The target was a CDC48 N-terminal subdomain domain-containing protein from Thermoprotei, possibly just one domain of it. The site spanned loops, strands and helices, mixing hydrophobic patches with charged side chains.

Target sequence: MYVVSEKAAEEGKKRDIKALVAVIPPATQLRKREGPKVKERRIRVRLKPDIKEGELHISPSLAQELSIKEVAELSVPGKKKMRFKAVLDDKVPVNEVWVSEEVMKERGVADNTLATVRGA

Starting nanobody (VHH): QVQLVESGGGLVQPGGSLRLSCAASGFTVSRHNVGWFRQDPGKEREFVAALSAAFDSTAYADSVKGRFTISRDNAKNTLYLQMNNPKPEDTAVYYCARVRIEYGDDLIITGIYWGQGTQVTVSS

The two are predicted to dock like this:
Amino acid sequence: MYVVSEKAAEEGKKRDIKALVAVIPPATQLRKREGPKVKERRIRVRLKPDIKEGELHISPSLAQELSIKEVAELSVPGKKKMRFKAVLDDKVPVNEVWVSEEVMKERGVADNTLATVRGA
Amino acid sequence: QVQLVESGGGLVQPGGSLRLSCAASGFTVSRHNVGWFRQDPGKEREFVAALSAAFDSTAYADSVKGRFTISRDNAKNTLYLQMNNPKPEDTAVYYCARVRIEYGDDLIITGIYWGQGTQVTVSS
């Protein structure tokens, strides 16, 4: 039995948040792929101001090496795993991945952080 | 400073059309998840439409599908809601929002930035 009692304004804002999550379509496109995935690589995470929330830009050669087609998973030490839409971008060096500066700073991830990237 | 300013509300006749605008400052609309919500007095705010950043895809509440269209103009940094064939039940205060989402094992909203709202009244 669960009894939740909160201030009306704060409870209303929490419910609005949940409703939005249920209807934003990218969730299903970012779900973890099933099956064995063993290839991963340590790389530098670079923060770029012009990259969209939810995207991870990666060189085509590294994506091919790691069998990344649609979704990339990023593991930063001390943080929960994050999933992104993989965007193949010739400008990205093979030893880097590029992500949104604003989003990652909010998550406490510094520019040039070492992390692990893999297909999901 | 993130700001969202709605405009274009007003009185509209059933079967007509109205376009709401949301001017954004402090962030780039095309790089973030954005949407429209609405609220009747005394009721909870309800979802109307959303536009995802990463997938450039749209979602709509069932009650507005086929009638409302969300879009953006990147040059003006502005989000729109085109309301075609409005009905009296679409009468509400409409809010523009920027939604921050964390994608992991679960989908988590980590923040919402709201506009001030604009009144739409569909005459009966």
């Amino acid at each position: 039995m669960y009894v939740v009692s909160e201030k009306a304004a704060e409870e209303g804002k929490k419910r609005d948040i949940k409703a939005l999550v249920a209807v934003i379509p990218p969730a299903t496109q970012l779900r973890k792929r099933e099956g064995p995935k063993v290839k991963e690589r340590r790389i530098r995470v670079r923060l770029k101001p012009d990259i969209k929330e939810g995207e991870l830009h990666i060189s085509p050669s590294l994506a091919q090496e790691l069998s990344i087609k649609e979704v990339a998973e990023l593991s930063v030490p001390g943080k929960k795993k994050m999933r992104f839409k993989a965007v193949l971008d010739d400008k990205v060096p093979v030893n880097e991945v590029w992500v949104s500066e604003e989003v990652m700073k909010e998550r406490g991830v510094a520019d040039n952080t070492l992390a692990t990237v893999r297909g999901a | 400073q993130v700001q969202l300013v709605e405009s274009g509300g007003g009185l509209v006749q059933p079967g007509g059309s109205l376009r709401l605008s949301c001017a954004a400052s402090g962030f780039t609309v095309s790089r973030h998840n954005v949407g429209w919500f609405r609220q009747d007095p005394g009721k909870e705010r309800e979802f109307v439409a959303a536009l995802s950043a990463a997938f450039d895809s749209t979602a709509y509440a069932d009650s507005v599908k086929g009638r409302f269209t969300i879009s953006r103009d990147n040059a003006k940094n502005t989000l729109y809601l085109q309301m075609n064939n409005p009905k009296p039940e679409d009468t509400a205060v409409y809010y523009c929002a920027r939604v921050r989402i964390e994608y992991g094992d679960d989908l988590i909203i980590t923040g919402i930035y709201w506009g001030q709202g604009t009144q739409v009244t569909v005459s009966s």

All structures and binding effects here were predicted by computation, not measured in a lab. Numbering runs sequentially along each chain, without an antibody scheme.

## Variant 1: A54P/Y103R/I109V

Against the starting design, A54P/Y103R/I109V was predicted to be deleterious. Proline, which has no backbone NH, lost the hydrogen bond from CDR2 position 54 to target Lys85. In CDR3, Arg103 gave up tyrosine's contact with target Pro26, and the shorter Val109 left target Ile17 and Leu20. Any of these could have mattered.

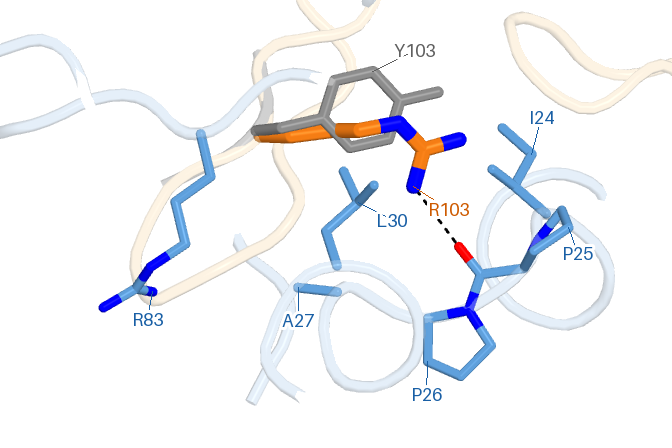
Y103R near target Pro26, Leu30 and Arg83, with the old side chain gray, the new one orange and target residues blue. In every panel, a dashed line is a polar contact in that particular model; the text goes by what most predictions agree on, which may be fewer bonds.

## Variant 2: N33S/A53G/T110F

N33S/A53G/T110F was predicted to be strongly deleterious. Binder Asn33 had grazed target Glu53, the Ala53 backbone had bonded to target Lys52, and Thr110 had lacked a steady partner. No reliable complex emerged, leaving the cause open.

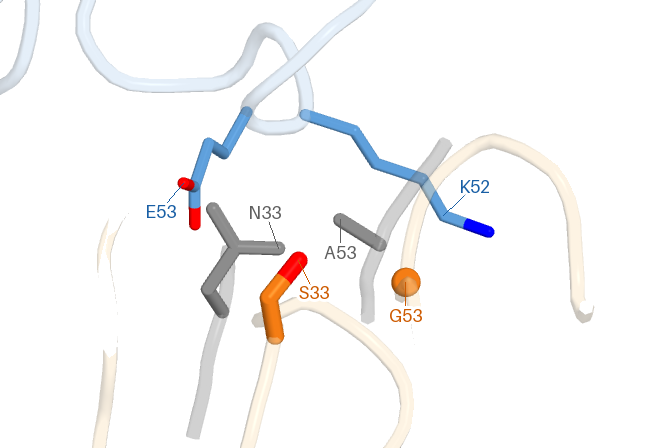
A53G and N33S beside target Lys52 and Glu53.

## Variant 3: S30A/G104K/L107F

The prediction for S30A/G104K/L107F was deleterious. In CDR3, Lys104 lay against target Lys80, while glycine's backbone bond and the neighboring Asp105 salt bridge, both to target Arg83, disappeared. Phe107 only brushed target Val21, where leucine had packed. Added positive charge may have suited this basic stretch poorly.

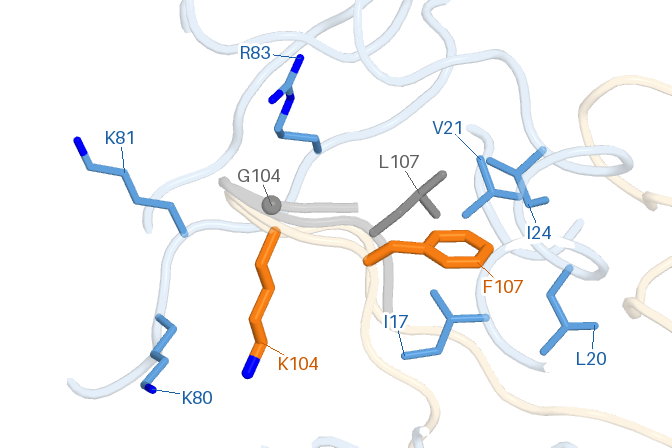
L107F and G104K with target Val21, Lys80 and Arg83.

## Variant 4: T110I

T110I was predicted to be beneficial and became the current lead. Unlike threonine, this CDR3 isoleucine lightly touched target Glu6, Glu106 and Arg107. The binder shifted, and its His32 and Tyr103 gained hydrogen bonds to target Glu53, so the benefit may have been indirect.

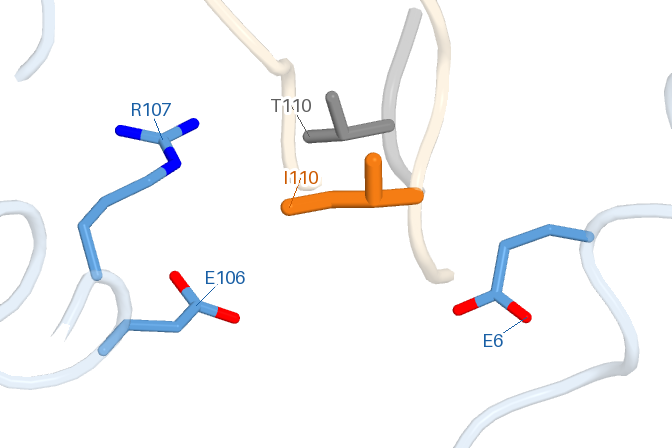
T110I near target Glu6, Glu106 and Arg107.

## Variant 5: S52K/A53Y/Y103N

Adding S52K/A53Y/Y103N was predicted to be highly deleterious. The swaps enlarged two small CDR2 residues and removed the CDR3 ring that had rested on target Glu53, Gly54 and Phe84. Without a trustworthy pose, their effects could not be traced.

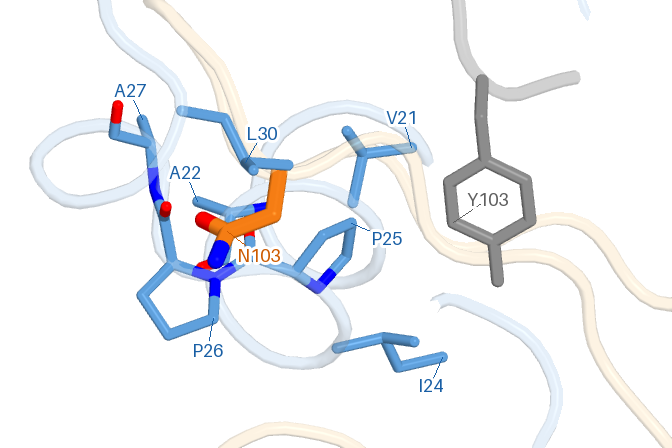
Y103N laid onto the earlier pose, near target Ile24, Pro26 and Leu30.

## Variant 6: R98Y/Y103N/I110S

R98Y/Y103N/I110S, all in CDR3, was also predicted to be strongly deleterious. Tyr98 could not replace arginine's salt bridge to target Glu102, and Ser110 made no steady contact. Asn103 kept the backbone pairing with target Arg83 and bonded to target Arg107, but lost the ring's packing. New polar contacts apparently did not cover the losses.

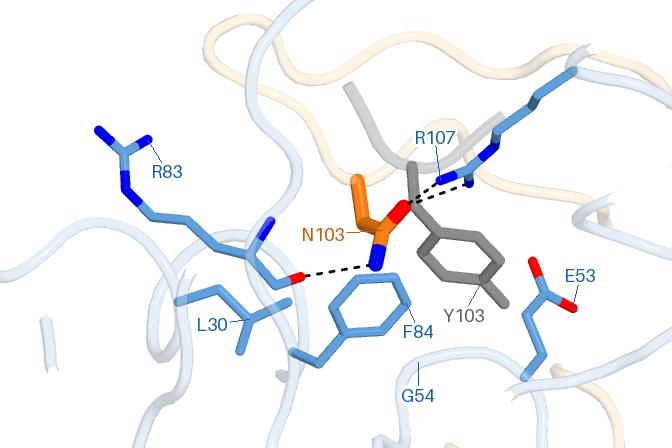
Y103N among target Glu53, Arg83, Phe84 and Arg107.

## Variant 7: E102D/I108T/I110T

E102D/I108T/I110T was predicted to be beneficial. Binder Glu102 had only skimmed target Lys80 and Arg107, whereas the shorter Asp102 formed salt bridges with both. Position 108 still had no steady contact, and position 110 reverted to threonine. The current lead now differed from the start by E102D/I108T.

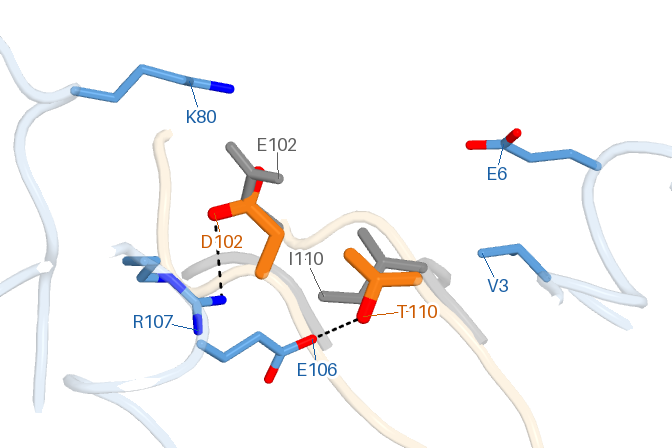
I110T and E102D with target Lys80, Glu106 and Arg107.

## Variant 8: Y103L

On its own, Y103L was predicted to be deleterious. Leucine kept the backbone pairing with target Arg83 and packed against target Ile24 and Gly54. It lost tyrosine's hydrogen bond to target Glu53 and its contacts with target Phe84 and Val103, suggesting that hydrophobic bulk only partly replaced a ring bearing a hydroxyl.

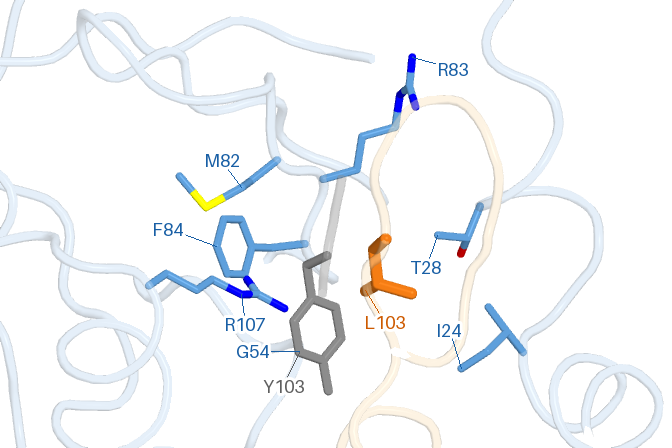
Y103L among target Ile24, Gly54, Arg83 and Phe84.

## Variant 9: D102E

The reversion D102E had a deleterious predicted effect. Glutamate lay against target Met82 and Arg107 without aspartate's two salt bridges, and binder Tyr103 lost its hold on target Glu53 as the pose moved. With charge unchanged, the extra methylene probably misplaced the carboxylate.

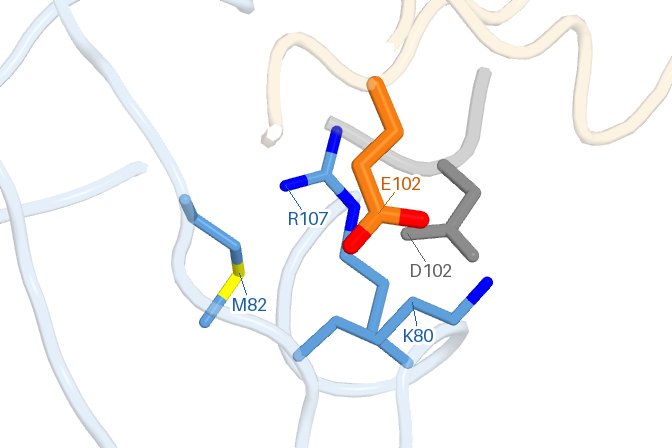
D102E beside target Lys80, Met82 and Arg107.

## Variant 10: R31W/A54K/G104E

R31W/A54K/G104E was predicted to be severely deleterious. Binder Arg31 had lain along target Asp50 and Lys52, and Ala54 against target Gly54 and Lys85. A lysine at 54 might have brought crowding and repulsion, but there was no dependable pose to check.

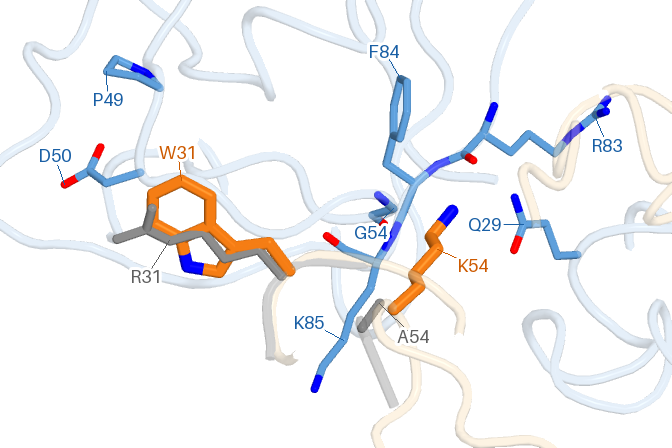
R31W and A54K laid onto the earlier pose, with target Asp50, Gly54 and Lys85.

## Variant 11: Y103S

The single swap Y103S was predicted to be strongly deleterious. Serine retained the backbone pairing with target Arg83, but neither tyrosine's packing nor its bond to target Glu53. Since leucine had cost less, filling this space seemed to matter more than simply offering a hydroxyl.

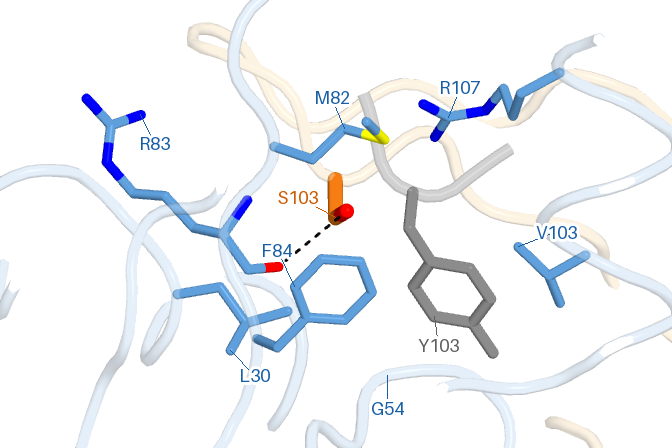
Y103S among target Gly54, Arg83, Phe84 and Val103.

## Variant 12: F55E/R100N/L107M

For F55E/R100N/L107M, the predicted effect was highly deleterious. Binder Phe55 had covered target Pro25, Pro26 and Lys85, Arg100 had paired with target Glu106, and Leu107 had met target Ile24 and Leu30. Removing a ring and a positive charge together was a plausible cause, though the variant could not be placed confidently.

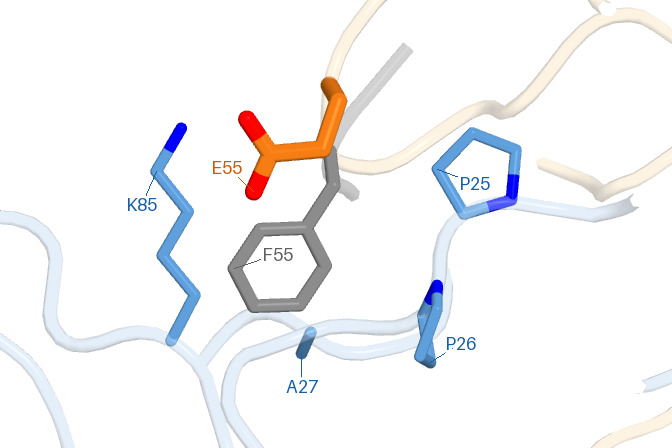
F55E near target Pro25, Pro26 and Lys85.

## Variant 13: R31G/I109E/Y113P

R31G/I109E/Y113P was predicted to be strongly deleterious. Gly31 kept its backbone bond to target Glu53 but lost arginine's packing. Glu109 left the patch formed by target Ile17, Leu20 and Val21, a poor setting for a charge. Pro113, like tyrosine, had no steady contact, although it may have strained the base of CDR3.

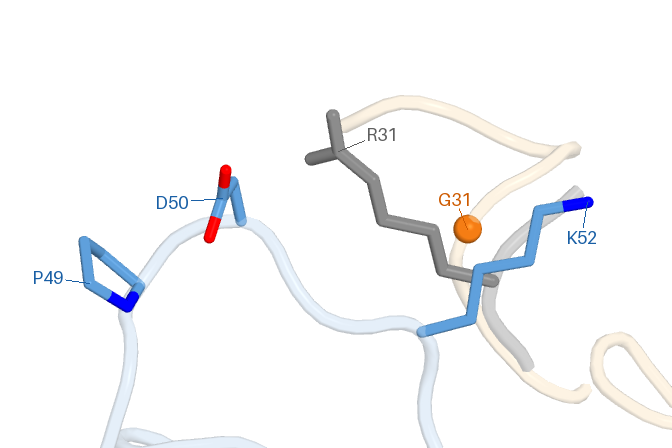
R31G beside target Pro49, Asp50 and Lys52.

## Variant 14: R31A/R100Y/Y103L

A large deleterious effect was predicted for R31A/R100Y/Y103L. Ala31 no longer reached target Asp50, Tyr100 lost the salt bridge to target Glu106, and Leu103 again lacked the bond to target Glu53. The drop exceeded that of Y103L alone, implicating one or both arginine swaps.

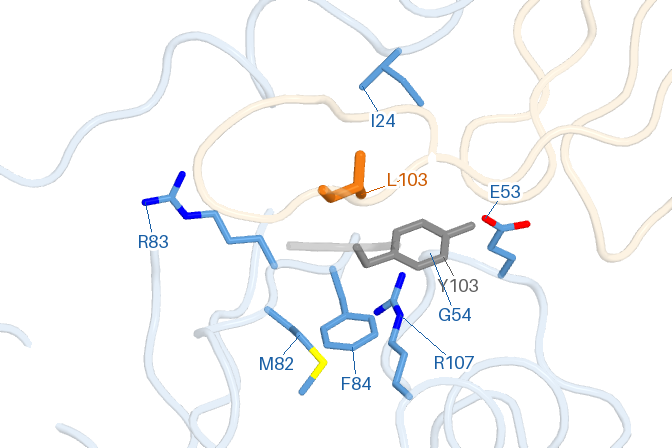
Y103L with target Ile24, Glu53 and Arg83.

## Variant 15: R31P/G104R/D105F

R31P/G104R/D105F was predicted to be severely deleterious. No credible pose was found. Proline may have disturbed the CDR1 backbone pairing with target Glu53, while the CDR3 swaps removed the acid that had paired with target Arg83 and added positive charge near target Lys81.

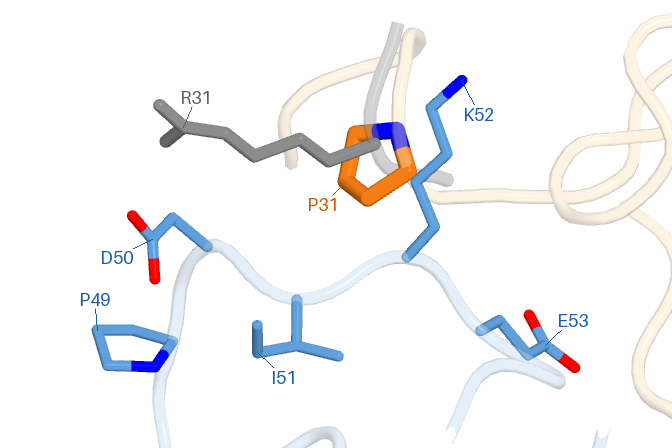
R31P near target Asp50, Lys52 and Glu53.

## Variant 16: R31Y/F55E/R98H

The prediction for R31Y/F55E/R98H was strongly deleterious. Tyr31 preserved arginine's contacts, but Glu55 lost the packing against target Lys85, and His98 lost the salt bridge to target Glu102. Those two swaps looked the likelier causes, though neither was isolated.

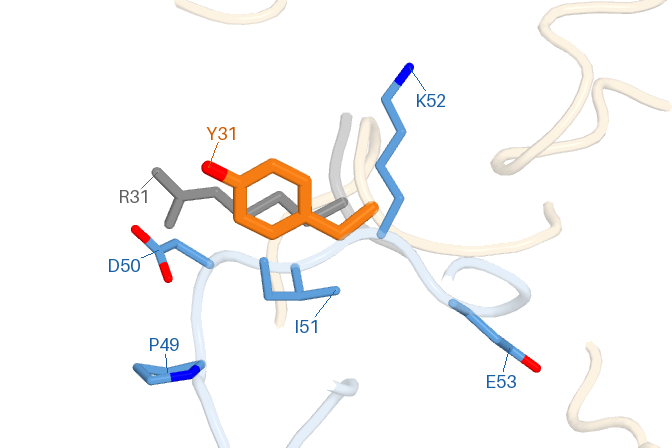
R31Y alongside target Asp50, Lys52 and Glu53.

## Variant 17: V99I/G111Y/Y113F

V99I/G111Y/Y113F, all in CDR3, was predicted to be beneficial and was kept. Where glycine had made no steady contact, Tyr111 packed against target Lys13 and Glu106 and hydrogen-bonded to the latter. Position 99 moved from target Leu20 to Ile24 as the pose shifted, while Phe113 found no steady partner. The new contacts may have outweighed the lost salt bridge from binder Asp102 to target Arg107, but no swap was tested alone.

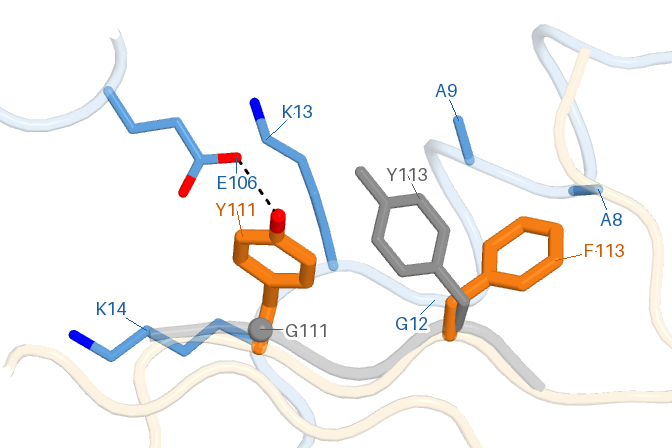
G111Y and Y113F near target Lys13 and Glu106, with the old binder laid onto the new pose.

## The resulting design

Variant 17 was the best overall. It carried V99I/E102D/I108T/G111Y/Y113F, a combination predicted to be strongly beneficial relative to the start.

Final sequence: QVQLVESGGGLVQPGGSLRLSCAASGFTVSRHNVGWFRQDPGKEREFVAALSAAFDSTAYADSVKGRFTISRDNAKNTLYLQMNNPKPEDTAVYYCARIRIDYGDDLTITYIFWGQGTQVTVSS

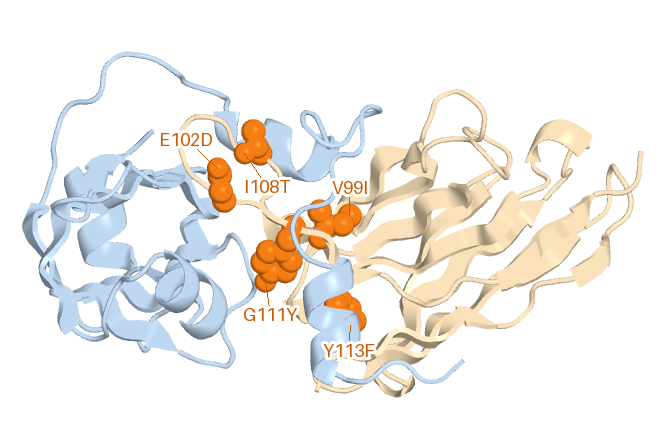
The whole final complex, with the target pale blue, the binder pale orange and side chains that differ from the start as orange spheres.

## What this target wanted

The predictions favored an interface carried mostly by CDR3. The clearest preference was tyrosine at binder position 103, packed against target Gly54 and Phe84 and bonded to target Glu53. Aspartate beat glutamate at binder position 102 in a direct comparison, although its salt bridges were absent from the final pose.

Less certainly, since these swaps came in groups, the predictions favored binder Arg98 and Arg100 facing target Glu102 and Glu106, and binder Tyr111 reaching target Lys13 and Glu106. They also favored hydrophobic side chains at binder positions 55, 99, 107 and 109, along the target stretch from Val21 to Leu30. Binder Arg31 and the small Ala54 supplied both packing and backbone hydrogen bonds.

The changes to avoid, on these predictions, were shrinking binder Tyr103, replacing the CDR3 arginines, putting acids at 55 or 109, and placing bulky or charged residues at 52 to 54 or at 104.